Substitutions in a nanobody designed against ribosomal protein uL23

The surface of large ribosomal subunit protein uL23 that this nanobody covers is assembled from loops, short stretches of strand and parts of two helices. It brings together residues from near both ends of the chain and from its middle, mixing aromatic and aliphatic side chains with polar groups.

Target sequence: MSHYDILQAPVISEKAYSAMERGVYSFWVSPKATKTEIKDAIQQAFGVRVIGISTMNVPGKRKRVGRFIGQRNDRKKAIVRLAEGQSIEALAGQA

Starting nanobody sequence: QLQLVESGGGLVQPGGSLRLSCEASGFTIRDKAIYWYRQAPGKQRELVAFILNPDMFDYADSVKGRFTISRDNAKNTVYLQMNSLRPEDTAIYYCVTRTLRDGELVEYWGKGTPVTVSS

Here is the predicted structure of the unmutated complex.
């Protein structure tokens, strides 16, 4: 899977911005991406070392569409910790 | 050999527009954040904008609403469209990427393209 297709958007919240001060960054990522793929994508995209990663599936709203019921727009969130002294300057400035 | 080459700078009157280009060679920009920095005479360099993908980009407050960053992966090029230019936008503009090589952070900077906004 291409690294470009893995990272989709930063997570926008006060909690996510506060965590950046501690070297912790949150991203919306492809639901198909593994932890290893997400780590590699972040390291390649921003030139940083990732020393910890957690992922979670975030369920979308349930919706009936035609003749099937399913959750649409399920998302995957990745929470990563960078090596000591590293940051992603461009993201930290978005707040 | 990783290389970034900026172009499109020049002399322009206040209120004018310029489009800067940053062409990459030796790597694909597709998977990398690309940054525009600028440095005015006697000042520290500052981040102007960055882009990773269509949903992950931002601008310095001083240029929001006037500058637009974009990328063309087929041409391996990032653009900075600068509108409503002001004398304080006068600077040398650099495109920059950062990567890990053998576990070490490496920054690649272009040589810069000068922009002068003056009447």
């Amino acid at each position: 899977m291409s690294h470009y297709d893995i990272l989709q958007a930063p997570v926008i919240s006060e909690k996510a911005y506060s965590a950046m001060e501690r070297g912790v960054y949150s991203f919306w990522v492809s639901p198909k991406a593994t932890k290893t793929e997400i780590k590699d994508a972040i390291q390649q995209a921003f030139g940083v070392r990732v020393i910890g990663i957690s992922t979670m599936n975030v369920p979308g709203k349930r919706k009936r569409v035609g003749r099937f019921i399913g959750q649409r727009n399920d998302r995957k969130k990745a929470i990563v910790r960078l090596a000591e002294g590293q940051s992603i300057e461009a993201l930290a400035g978005q707040a | 050999q990783l290389q970034l080459v900026e172009s499109g700078g020049g002399l322009v009157q206040p209120g004018g527009s310029l489009r800067l280009s940053c062409e990459a060679s030796g790597f694909t920009i597709r998977d990398k954040a690309i940054y525009w920095y600028r440095q005015a005479p006697g000042k520290q360099r500052e981040l102007v904008a960055f882009i990773l993908n269509p949903d992950m980009f931002d601008y310095a407050d001083s240029v929001k609403g006037r500058f637009t960053i974009s990328r063309d992966n087929a041409k391996n090029t990032v653009y900075l469209q600068m509108n409503s230019l002001r004398p304080e936008d006068t600077a040398i503009y650099y495109c920059v990427t950062r990567t890990l090589r053998d576990g070490e952070l490496v920054e690649y900077w272009g040589k810069g393209t000068p922009v002068t906004v003056s009447s």

All structures and binding outcomes here come from calculation, not measurement. Residues are numbered sequentially along each chain, without an antibody numbering scheme. Each trial alters the reference, meaning the best design so far, and is compared with it.

Trial 1. The substitution p.Arg98Leu replaces a CDR3 arginine that only grazes target Gln44 to Gly47 and Glu89. Predicted affinity decreases, and the starting design remains the reference. The variant cannot be placed reliably on the target, so its contacts offer no explanation, although the loss of a positive charge near target Glu89 may matter.

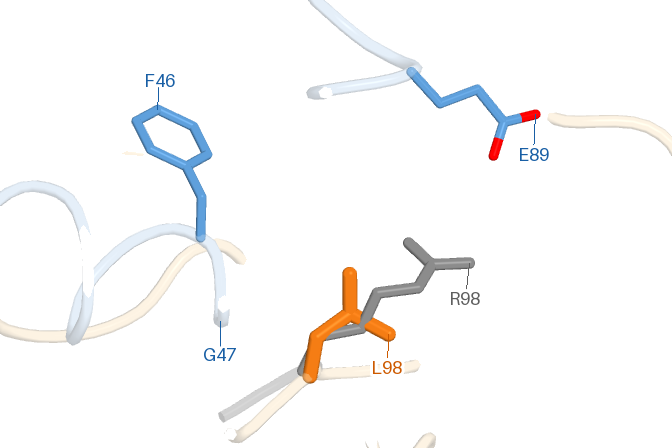
The p.Arg98Leu variant is laid onto the reference pose, with the old side chain in gray, the new one in orange, and target Phe46, Gly47 and Glu89 in blue. Each close-up shows one of several predicted models, with close polar atoms joined by dashes; the discussion ignores those that don't recur across predictions.

Trial 2. In CDR1, p.Asp31Gly removes a side chain that hydrogen-bonds to the backbone of target Tyr4. Predicted binding is stronger, and the variant becomes the reference. Gly31 makes only glancing contact with target Tyr4, Gln44 and Ala45. Drawing a carboxylate out of water may have cost more than its bond repaid, or glycine may let the loop settle more easily.

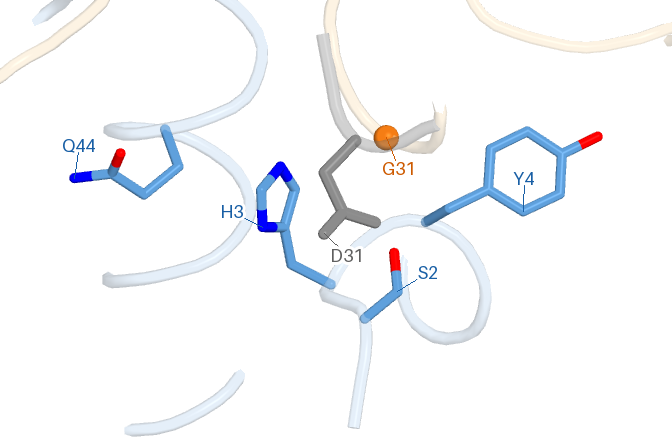
The site of p.Asp31Gly is shown with target Ser2, His3, Tyr4 and Gln44.

Trial 3. The substitution p.Asn53Ser shortens a CDR2 residue that hydrogen-bonds to the backbone of target Leu7 and Gln8. It is predicted to impair binding, so Asn53 stays. Serine merely brushes those residues, and a new contact between binder Leu100 and target Arg49 does not compensate. The asparagine amide, both donor and acceptor, probably reaches backbone groups that a short hydroxyl cannot.

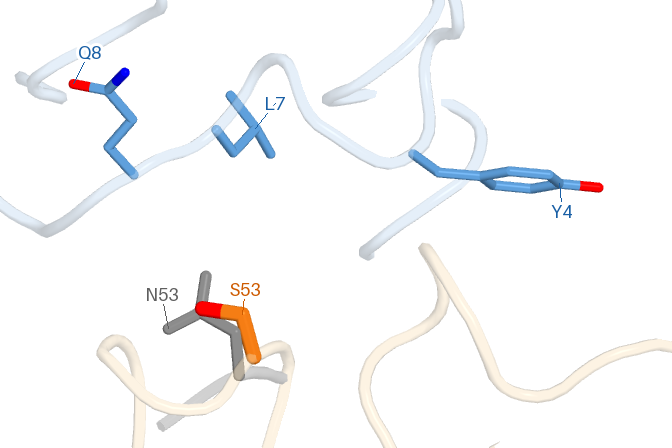
Target Tyr4, Leu7 and Gln8 are drawn around p.Asn53Ser.

Trial 4. With p.Lys32Ala, CDR1 gives up a lysine that hydrogen-bonds to the backbone of target Gln44. Predicted affinity is essentially unchanged, and the reference is retained. Ala32 has only marginal contact with target Ala45. The lysine's bond seems to be worth little, perhaps because water competes well for a flexible, charged group.

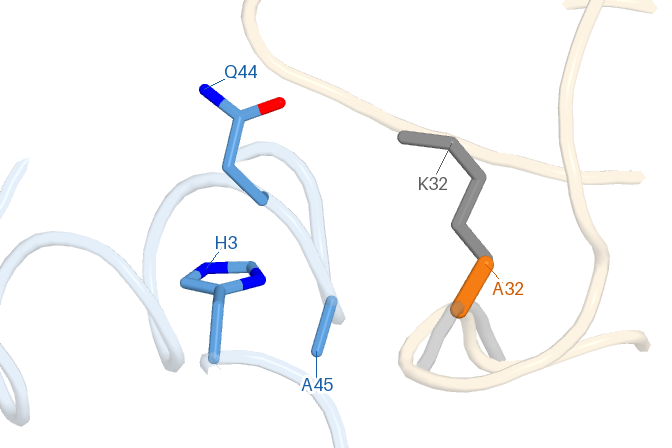
The substitution p.Lys32Ala appears beside target His3, Gln44 and Ala45.

Trial 5. In CDR2, p.Met56Leu exchanges a methionine that rests against target Ala9, Pro10 and Phe27. The modelled interaction gets weaker, and methionine is kept. Leucine meets the same residues, while binder Tyr35 loses contact with target Ala90. Since both side chains are hydrophobic, shape is the likely difference: unbranched methionine can adapt to a patch that branched leucine fits less well.

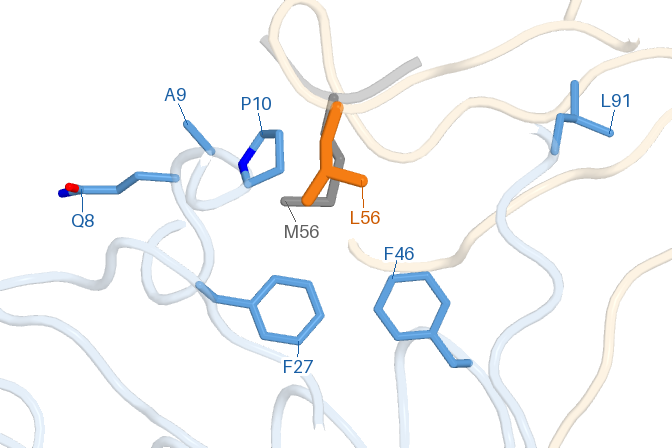
The view of p.Met56Leu includes target Ala9, Pro10, Phe27, Phe46 and Leu91.

Trial 6. The substitution p.Asp58Thr removes the charge from a CDR2 residue lying against target Gln94. The calculation shows no clear preference, so the reference stands. Thr58 touches target Ala90 as well as Gln94, but the hydrogen bond from binder Tyr37 to target Glu89 disappears. The gain and the loss may cancel.

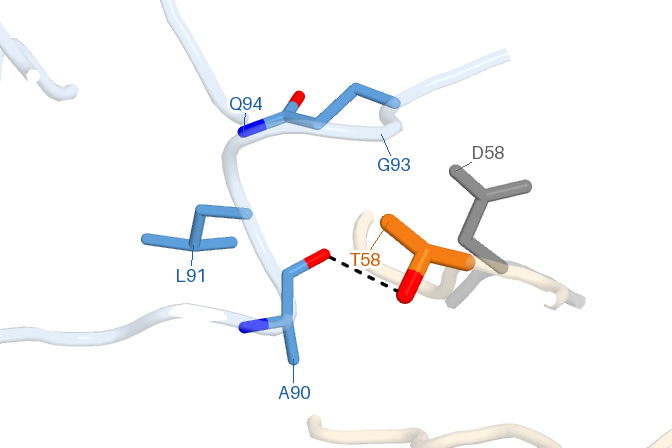
Target Ala90, Leu91, Gly93 and Gln94 are shown near p.Asp58Thr.

Trial 7. The substitution p.Gly31Thr adds a side chain where glycine lightly touches target Tyr4, Gln44 and Ala45. Predicted binding is weaker, and Gly31 remains. Threonine nevertheless packs against target Tyr4 and hydrogen-bonds to Gln44, so contacts alone do not explain the result. That glycine outranks both aspartate and uncharged threonine suggests that small size or backbone freedom matters here, beyond any effect of charge.

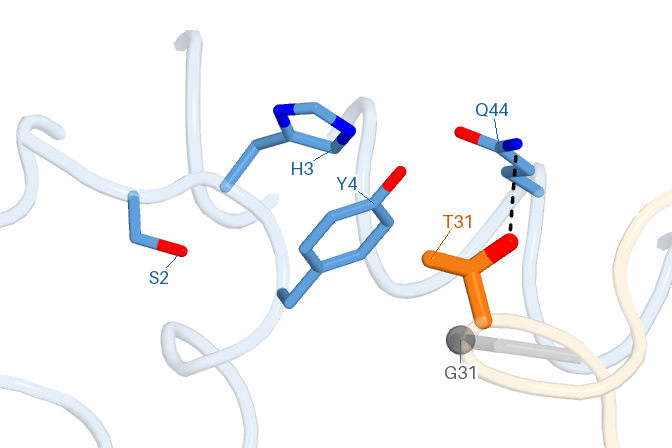
The site of p.Gly31Thr is drawn with target Ser2, His3, Tyr4 and Gln44.

Trial 8. The pair p.Tyr35Val + p.Arg98Trp shrinks a CDR1 residue that contacts target Ala90 and replaces the arginine skirting target Gln44 to Gly47. Predicted affinity decreases sharply, and neither substitution is kept. No dependable model of the complex emerges. A rigid indole may crowd the interface, or valine may leave a gap, but the effects cannot be separated.

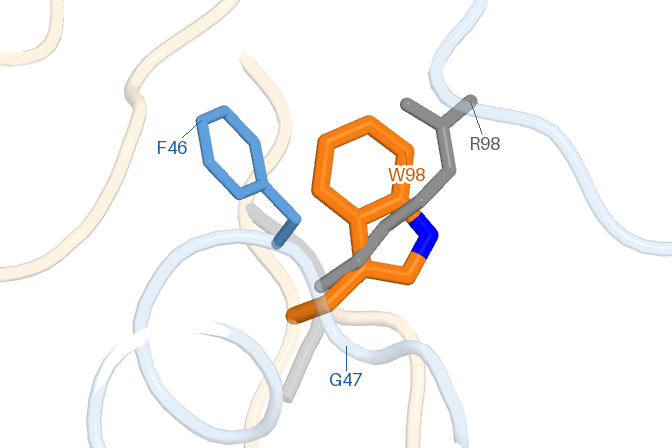
With the variant laid onto the reference pose, p.Arg98Trp is shown beside target Phe46 and Gly47.

Trial 9. In p.Asp58Asn + p.Val106Lys, the outgoing aspartate lies against target Gln94, while the CDR3 valine has no persistent target contact. The pair is favored by the calculation and enters the reference. Asn58 hydrogen-bonds to the backbone of target Ala90, whereas Lys106 finds no lasting partner. An amide can donate to a backbone carbonyl as a carboxylate cannot, which is a plausible reason, though an indirect contribution from the lysine remains possible.

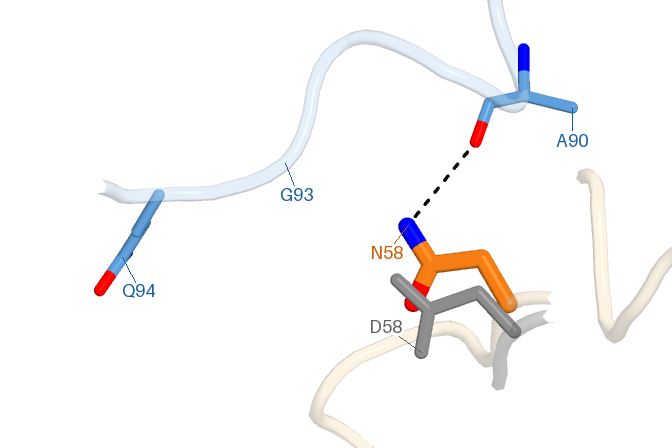
The substitution p.Asp58Asn is pictured with target Ala90, Gly93 and Gln94.

Trial 10. The pair p.Arg30Ser + p.Met56Leu alters CDR1 and CDR2. Binder Arg30 leans on target Tyr4 and forms a salt bridge with Asp5, while binder Met56 covers target Ala9, Pro10, Phe27 and Leu91. Predicted affinity decreases, leaving the reference in place. Ser30 retains only the Tyr4 contact, and Leu56 keeps the methionine's partners except Leu91. Binder Thr28 also leaves target Tyr4, and binder Asn53 loses its bond to target Gln8. Given trial 5, the leucine could account for the decline by itself.

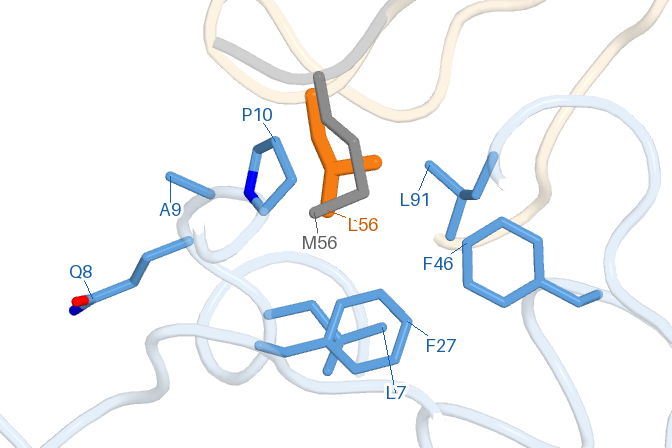
Target residues around p.Met56Leu include Leu7, Ala9, Pro10, Phe27 and Leu91.

Trial 11. In CDR2, p.Asp55Thr replaces a residue at the fringe of target Gln8, Ala9 and Pro10. The calculation disfavors it, and Asp55 is retained. Thr55 hydrogen-bonds to the backbone of target Gln8, but binder Asn53 loses its own bond there, binder Met56 parts from target Leu91, and CDR3 contacts shift. The new bond appears to come at the expense of a better arrangement of its neighbors.

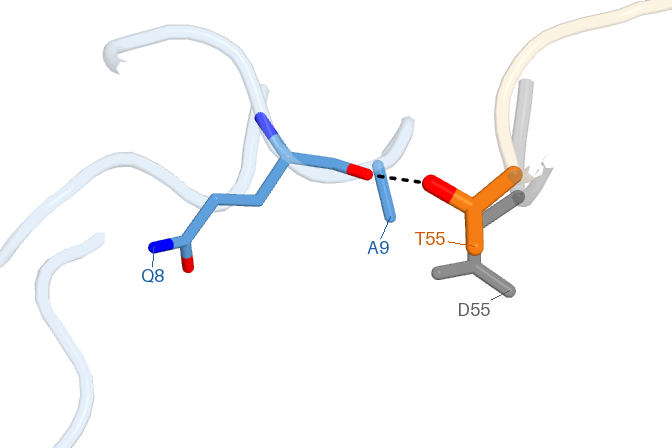
The site of p.Asp55Thr is shown next to target Gln8 and Ala9.

Trial 12. The substitution p.Tyr35Arg puts a charged side chain in place of the ring that meets target Ala90. Predicted binding stays about the same, and the substitution is not adopted. Arg35 only skims target Phe46 and Glu89. Elsewhere, CDR3 gains packing against target Gln44 and Gly47 but loses contacts with Val48 and Arg49, and binder Lys32 loses its bond to target Gln44. These exchanges may roughly balance.

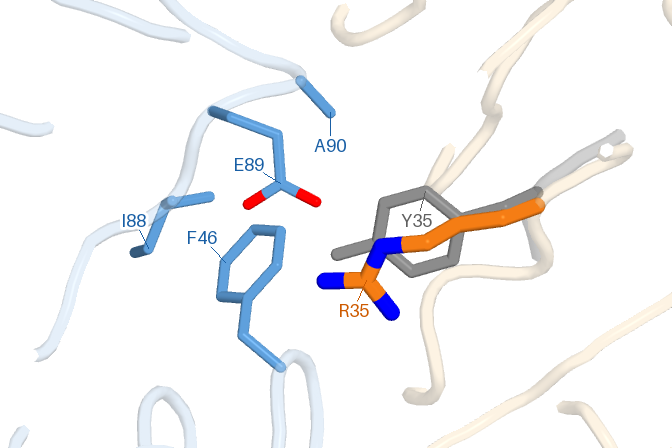
Target Phe46, Ile88, Glu89 and Ala90 are drawn with p.Tyr35Arg.

Trial 13. In CDR3, p.Leu100Val trims a residue that packs against target Gln43 and uses its own backbone to hydrogen-bond to target Gln44. Predicted affinity increases, making this variant the reference. Val100 preserves these interactions, binder Leu105 gains contact with target Arg49, and the bond from binder Lys32 to target Gln44 is lost. The shorter side chain may allow the rest of the loop to sit more snugly.

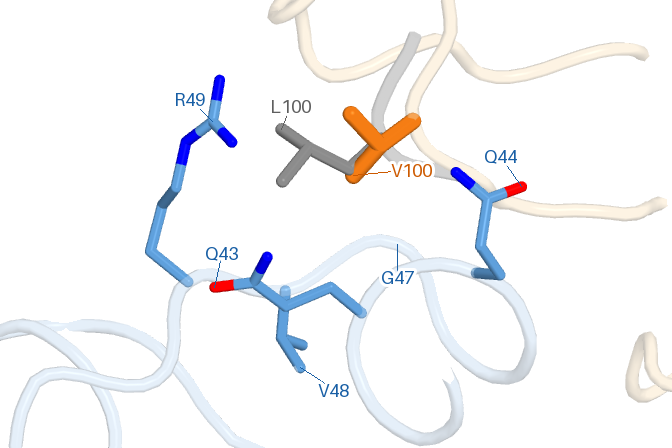
The substitution p.Leu100Val appears with target Gln43, Gln44, Gly47, Val48 and Arg49.

Trial 14. The substitution p.Arg30Ile removes the arginine that contacts target Tyr4 and pairs with target Asp5. The modelled interaction is about as strong as before, so Arg30 stays. Isoleucine still lies against Tyr4 but cannot form the salt bridge. Either that charge pair contributes little, as is common near solvent, or hydrophobic packing makes up for it.

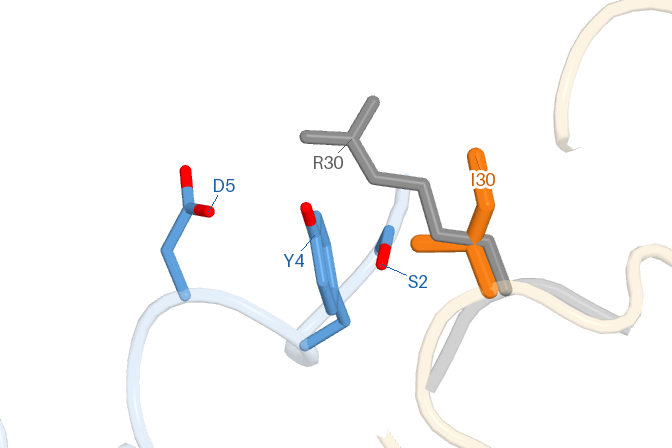
Target Ser2, Tyr4 and Asp5 are shown alongside p.Arg30Ile.

Trial 15. The pair p.Tyr35Ile + p.Val100Gln replaces the tyrosine on target Ala90 and the valine that touches target Gln43 and bonds through its backbone to Gln44. Together they are predicted to impair binding and are dropped. Ile35 has no stable target contact. Gln100 packs against target Gln43 and Gly47 and hydrogen-bonds to the backbone of Gln43 and Arg49. However, binder Asn58 and Gly103 lose their bonds to target Ala90 and Arg49, respectively, and binder Leu105 trades target Val48 for Gly47. The losses may outweigh the gains, but neither substitution can be singled out.

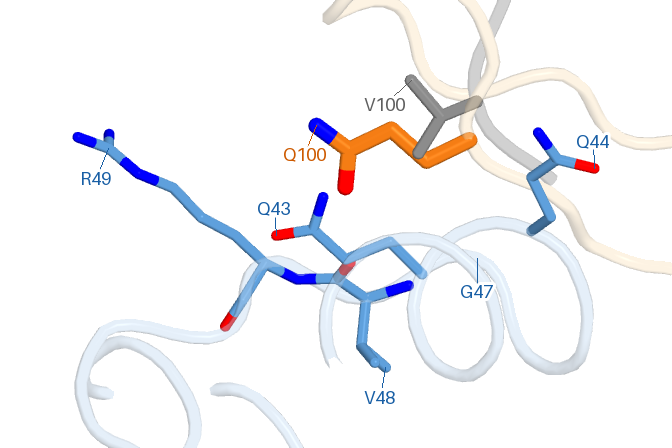
The view of p.Val100Gln includes target Gln43, Gln44, Gly47, Val48 and Arg49.

Trial 16. In p.Phe50Lys + p.Leu105Ser, polar residues replace a CDR2 phenylalanine on target Ala90 and Leu91 and a CDR3 leucine on target Val48 and Arg49. The modelled interaction gets weaker, and the reference is unchanged. Lys50 touches target Ala95 and bonds to the backbone of Glu89, while Ser105 bonds to the backbone of target Gly47. Binder Arg98 gains a salt bridge to target Glu89 and binder Val100 gains packing, but binder Leu47, Asn53 and Asn58 lose contacts. The new polar interactions probably fail to repay the lost hydrophobic burial, though each substitution's share is unknown.

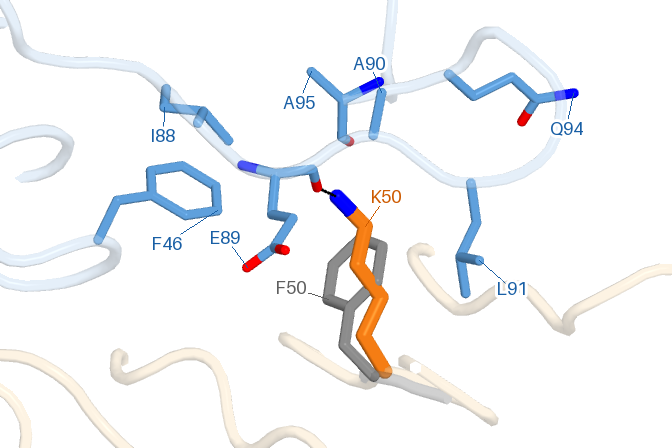
The site of p.Phe50Lys is drawn with target residues including Glu89, Ala90, Leu91 and Ala95.

The best design overall is that of trial 13, carrying p.Asp31Gly + p.Asp58Asn + p.Leu100Val + p.Val106Lys. Its predicted binding is far stronger than that of the starting design, and its interface is modelled with moderate confidence.

Final nanobody sequence: QLQLVESGGGLVQPGGSLRLSCEASGFTIRGKAIYWYRQAPGKQRELVAFILNPDMFNYADSVKGRFTISRDNAKNTVYLQMNSLRPEDTAIYYCVTRTVRDGELKEYWGKGTPVTVSS

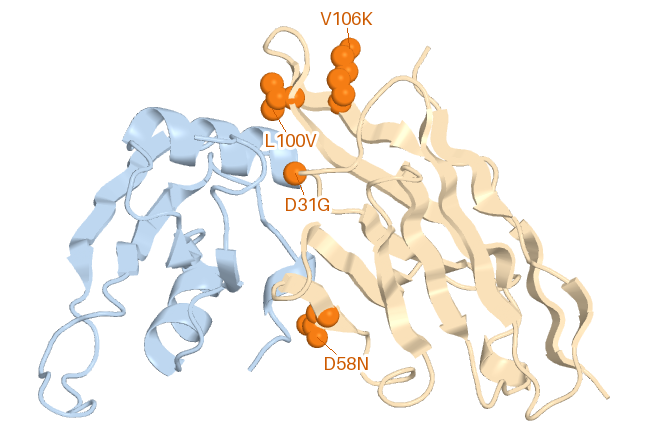
The whole final complex shows the target in pale blue and the binder in pale orange, with side chains that differ from the start as orange spheres.

The predictions favor a binder that covers the hydrophobic patches of uL23 while hydrogen-bonding to its exposed backbone. CDR2 carries much of this interface. Binder position 53 favors asparagine over serine for the backbone of target Leu7 and Gln8, and position 56 favors flexible methionine over leucine against target Ala9, Pro10 and Phe27. Binder Phe50 covers target Ala90 and Leu91, and Asn58 bonds to the Ala90 backbone, although the support for both comes from paired substitutions. Binder Ala33 and Leu52 meet target Phe46 but are untested.

In the other loops, the calculation favors glycine at binder position 31, arginine over leucine at 98 and compact valine at 100, with hydrophobic Leu105 lying across target Val48 and Arg49. Binder positions 30, 32 and 35 tolerate isoleucine, alanine and arginine, respectively. The predictions argue against hydrophobic replacements at 98 and, less certainly, against short branched residues at 35 or polar ones at 50 and 105. They also caution against adding a hydrogen bond when it displaces the bonds and packing of neighboring residues.